Target, Methyltransferase-like 26: MLCAAAAERNKEPISSVLRDCIEPSRPLKALEISSGSGQHIVHFAQAFKNVTWQPSDVDVQSISSIQAYRNHLKLDNVKSAIHLDASQSWENWSGFEPDSLDIVINLNMIHISPIACTKGLFKGAGVILKPQGLLLTYGV

Starting design, a 68-residue minibinder: DSAAPRNAKEYEDDDDFYIAVFKKKGVKFYTEEDKGIEYAVVEDIKTGKKLRFNLTNLEEFFRIIPPQ

The site centres on the target's strand from Leu134 to Gly139, with neighbouring helices and loops. The binder's second strand pairs with it through backbone hydrogen bonds from binder Tyr18, Ala20 and Phe22. All structures and binding effects here are computed estimates, untested by experiment. Each mutant of the binder is made from, and compared with, the current lead, initially the starting design.

Q: Does Lys9Asp together with Thr31Phe weaken binding?

A: Yes, it is predicted to. Binder Lys9 has no stable target contact, while Thr31, on the third strand, rests against target Lys119. The mutant cannot be placed reliably on the target. Phenylalanine may crowd the interface, but its effect cannot be separated from the charge reversal. Neither is kept.

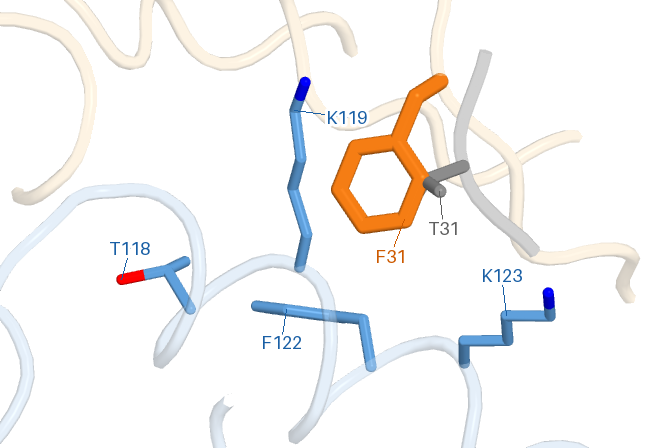
Thr31Phe near target Thr118, Lys119, Phe122 and Lys123, with the old side chain gray, the new one orange and target residues blue. In every panel, a dashed line is a polar contact in that particular model; the text counts only contacts that most of the models share.

Q: Does binding rise after Phe22Asn?

A: No, predicted binding falls. Besides pairing backbones, binder Phe22 packs against target Phe122 and Leu135. With asparagine, the binding arrangement is uncertain, probably because a small polar group covers this hydrophobic patch poorly. Phenylalanine stays.

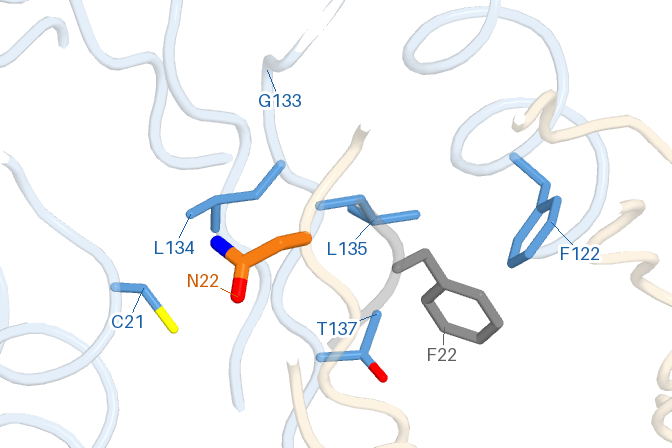
Phe22Asn, overlaid on the earlier pose, near target Phe122 and Leu135.

Q: Could you say whether Phe29Ile is favourable for binding?

A: Yes, it is predicted to be highly favourable. Both side chains reach from the third strand to target Gly126, and binder Thr56 loses its packing against target Ile115. These contacts do not explain the large gain, though isoleucine may fit better against the helix surface that glycine leaves open. This mutant becomes the current lead.

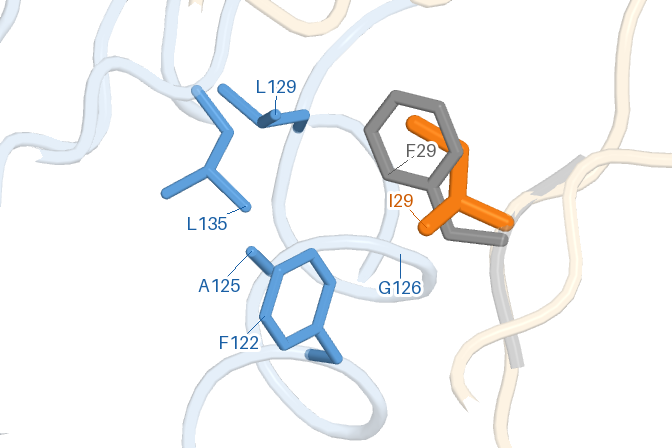
Phe29Ile near target Phe122, Gly126 and Leu129.

Q: With Leu58Ile and Phe61Val, would the binder hold the target more firmly?

A: No, less firmly, according to the prediction. In the binder's helix, position 58 still meets target Ile110 and His111, while position 61 keeps target Phe122 and adds Ile110. Binder Thr56 and Phe62 also gain contacts, so touching more residues need not help. Lost aromatic bulk or altered branching could be responsible, and both substitutions are dropped.

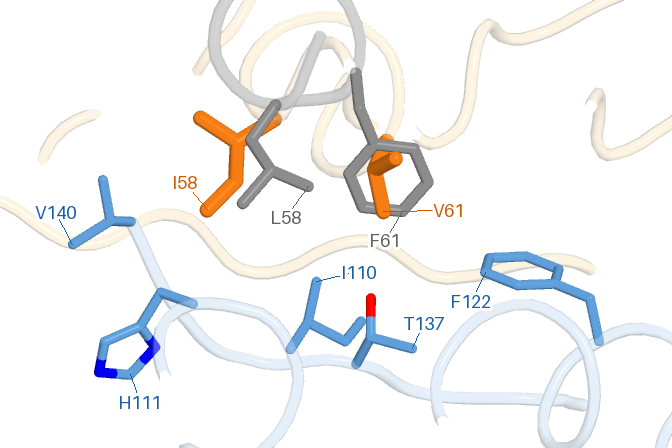
Leu58Ile and Phe61Val near target Ile110, His111 and Phe122.

Q: Might the Ile29Val mutant bind more poorly?

A: Yes, far poorer binding is expected. Binder Ile29 lies against target Gly126, whereas the valine mutant has no dependable placement. Valine is similarly branched but one carbon smaller, suggesting that reach matters here. Isoleucine stays.

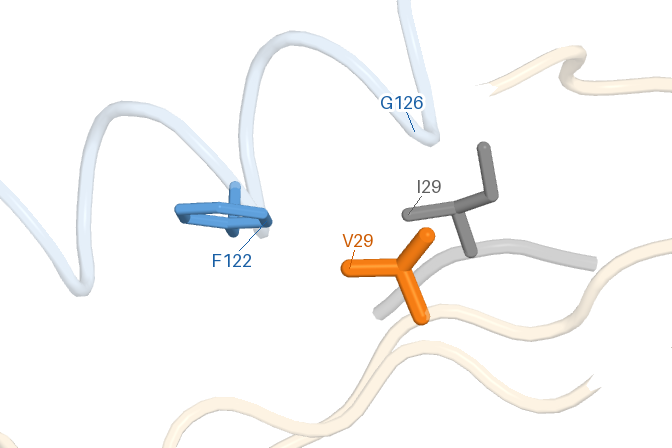
Ile29Val near target Phe122 and Gly126.

Q: Does Thr56Asn weaken binding?

A: No, predicted binding looks unaffected. Threonine in this binder loop only grazes target Ile115, while asparagine packs against it. Binder Tyr11 gains contact with target Pro13, and binder Leu55 loses target Phe122. The exchange brings no clear benefit and is not adopted.

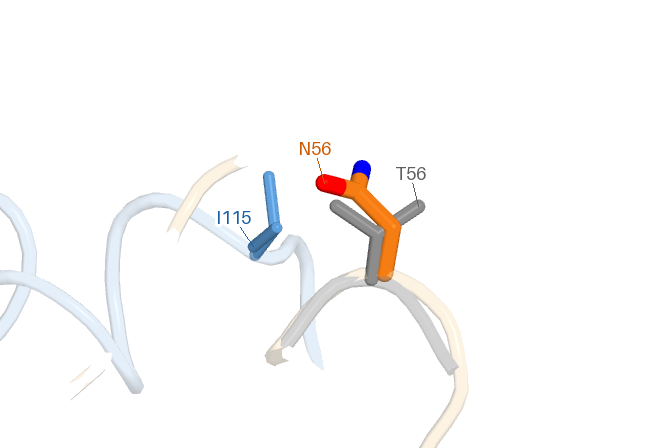
Thr56Asn beside target Ile115.

Q: Does binding rise after Ala20Ser?

A: No, it stays flat in the prediction. Either residue on the binder's second strand hydrogen-bonds to target Thr137 through the backbone, which plausibly explains why an added hydroxyl matters little. The current lead keeps alanine.

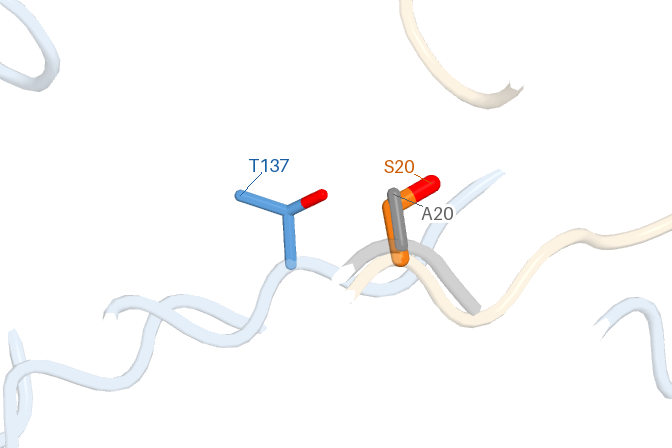
Ala20Ser beside target Thr137.

Q: Is Tyr11Thr a favourable change for binding?

A: It is predicted to be neutral. Tyr11, on the binder's first strand, merely brushes target Ala6 and Arg9, and threonine makes no lasting contact. The ring seems to contribute little in this pose. The substitution is set aside.

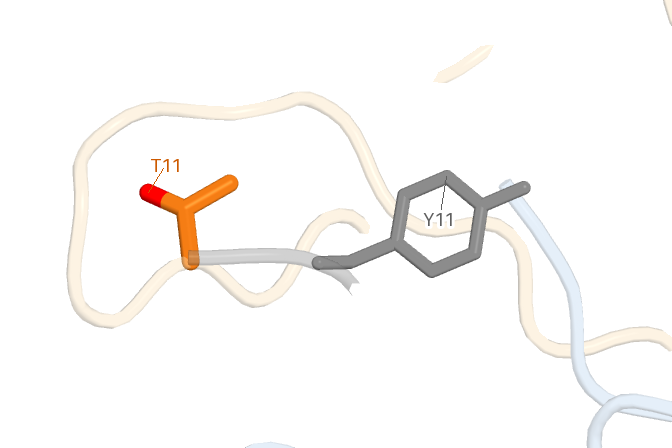
Tyr11Thr, with the old binder overlaid on the new pose and no target residue close enough to draw.

Q: With Thr31Trp, would the binder grip the target more firmly?

A: No, the modelled grip is far weaker. Binder Thr31 nestles against Lys119, Phe122 and Lys123 on a target helix, and the mutant yields no trustworthy pose. The likely problem is too little room for tryptophan's double ring. Threonine stays.

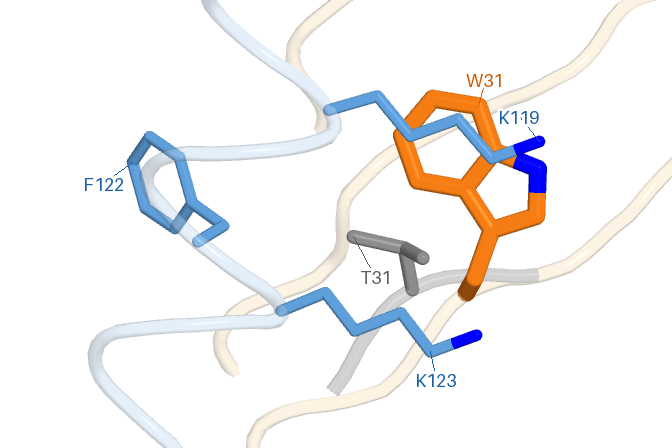
Thr31Trp near target Lys119, Phe122 and Lys123.

Q: Might the Phe62Trp mutant bind more poorly?

A: No, similar binding is expected. Either ring extends from the binder's helix to target Gly139. This position apparently accommodates a larger aromatic group without profiting from it, and the current lead is unchanged.

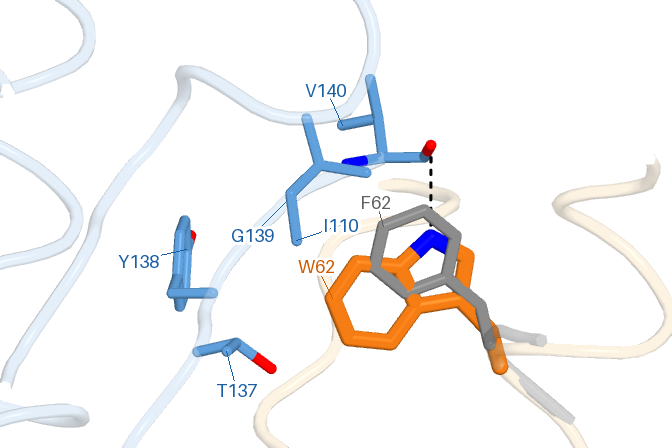
Phe62Trp near target Tyr138, Gly139 and Val140.

Q: Does Glu10Arg together with Phe62Tyr weaken binding?

A: No, it strengthens predicted binding. Binder Tyr62 keeps target Gly139 and adds Val140, while first-strand position 10 has no persistent contact before or after. The pose also shifts: binder Tyr11 meets target Val17, binder Asp13 hydrogen-bonds to target Tyr138, and binder Phe17 reaches target Gly139. Tyrosine has the more visible role, but the charge reversal could act indirectly, so neither earns sole credit. Both enter the current lead.

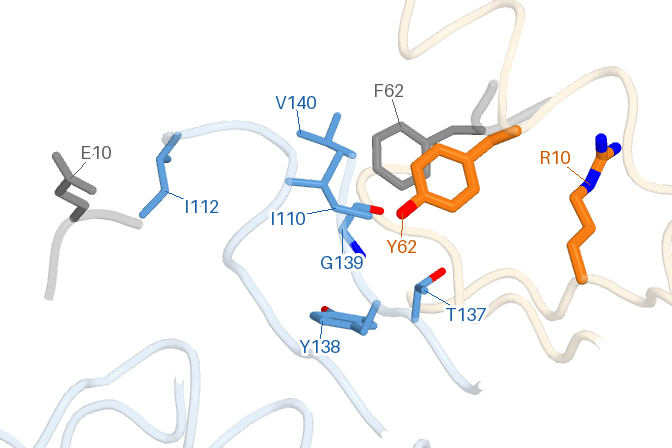
Phe62Tyr and Glu10Arg, with target Tyr138, Gly139 and Val140.

Q: Does binding rise after Ala20Val and Thr31Val?

A: No, computed binding falls. Binder Val20 preserves the backbone bond to target Thr137, and binder Val31 still meets target Lys119, Phe122 and Lys123. Binder Phe17 even gains target His111, so the contacts leave the decline unexplained. Extra bulk at 20 or the missing hydroxyl at 31 might matter. Neither substitution is kept.

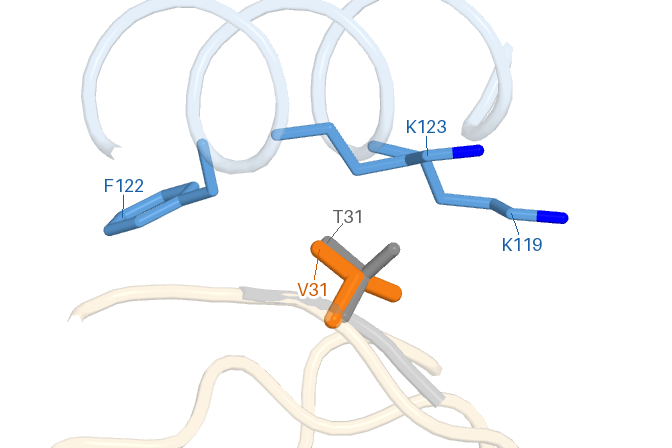
Thr31Val near target Lys119, Phe122 and Lys123.

Q: Would you call Lys24Asp favourable for binding?

A: No, it is predicted to be strongly unfavourable. From a binder loop, Lys24 forms a salt bridge with target Asp99, hydrogen-bonds to the backbone of target Gly126, Leu129 and Gly133, and packs against target Leu129 and Pro131. Aspartate touches only target Gln132, and binder Asp13, Val21 and Lys25 lose contacts too. A short, negative side chain presumably cannot replace lysine's reach and positive charge. Lysine stays.

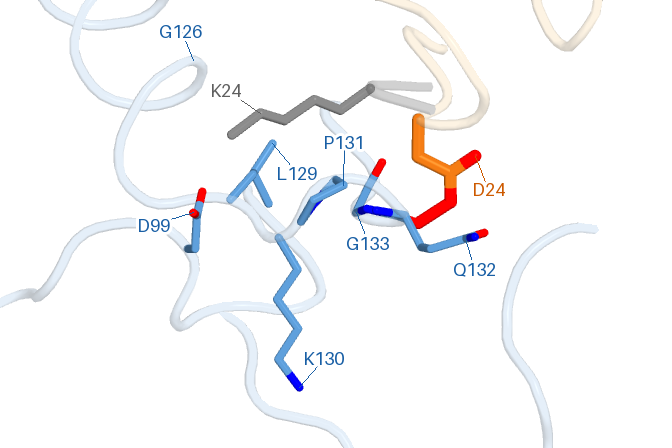
Lys24Asp near target Asp99, Gly126, Leu129 and Gln132.

Q: With Asp16Gly, would the binder hold on more firmly?

A: Yes, a firmer hold is predicted. Position 16, on the binder's second strand, only skims target Val140 either way, but binder Tyr62 gains a hydrogen bond to that valine's backbone. Glycine's flexibility, or the removal of a charge, may let neighbouring groups settle. This mutant becomes the current lead.

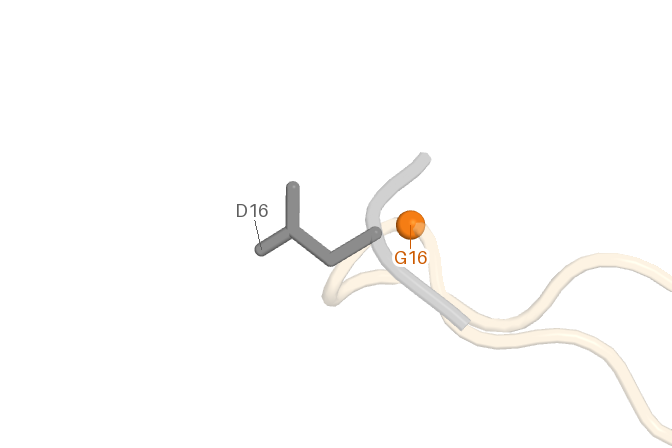
Asp16Gly, with no target residue close enough to draw.

Q: Might the Ile29His mutant bind more poorly?

A: Yes, much poorer binding is expected. Binder Ile29 covers target Gly126, whereas histidine leaves the complex without a convincing arrangement. Its polar ring probably suits this spot in neither shape nor chemistry. Isoleucine is retained.

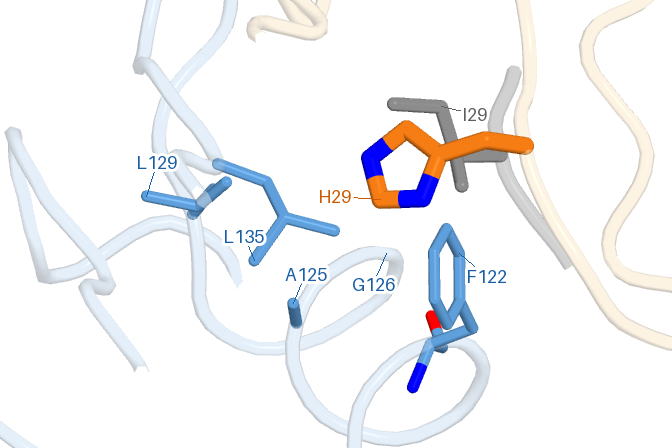
Ile29His near target Phe122, Gly126 and Leu129.

Q: Does Thr56Asn together with Ile64Ser weaken binding?

A: No, modelled binding is about the same. Binder Asn56 again turns a glancing contact with target Ile115 into packing, and binder Leu55 gains target Lys119. Position 64, in the binder's helix, has no consistent target contact in either form. Both positions seem peripheral, and neither substitution is kept.

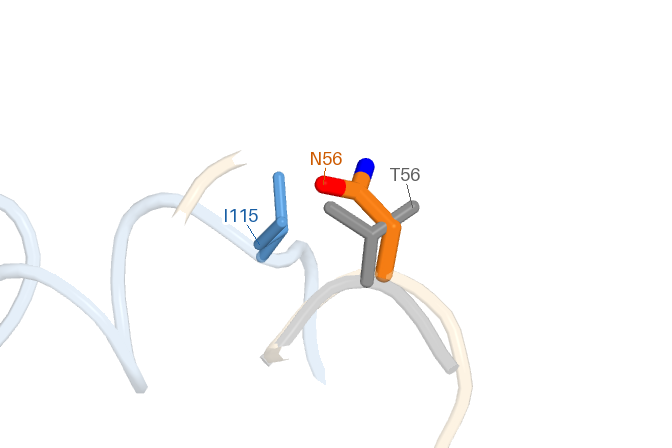
Thr56Asn beside target Ile115.

The best design overall carries Glu10Arg, Asp16Gly, Phe29Ile and Phe62Tyr, and is predicted to bind far better than the start: DSAAPRNAKRYEDDDGFYIAVFKKKGVKIYTEEDKGIEYAVVEDIKTGKKLRFNLTNLEEFYRIIPPQ

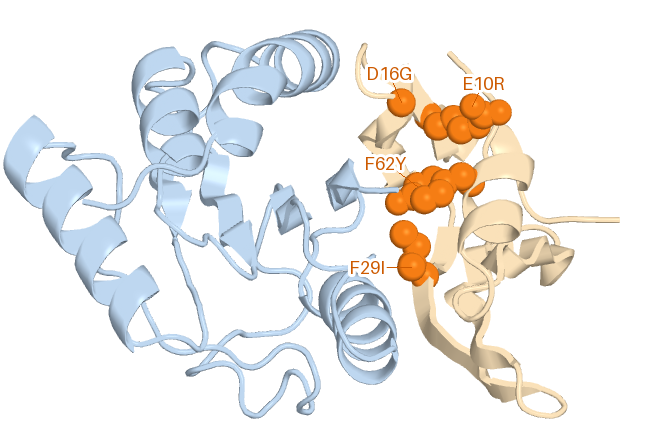
The final complex, with the target pale blue, the binder pale orange and side chains that differ from the start as orange spheres.

For this target, the predictions favour a binder strand that pairs through positions 18, 20 and 22, with a small residue at 20 and phenylalanine at 22 covering target Phe122 and Leu135. They strongly favour lysine at binder position 24, facing target Asp99, and isoleucine at 29, against target Gly126. Compact threonine suits position 31, and glycine helps at 16. In the binder's helix, they favour keeping Leu58 with Phe61, and an aromatic residue at 62, where tyrosine helps when introduced alongside Arg10.

They disfavour aspartate at binder position 24, asparagine at 22, large rings at 31, and either a ring or the shorter valine at 29. Extra contacts alone are no assurance of better predicted binding.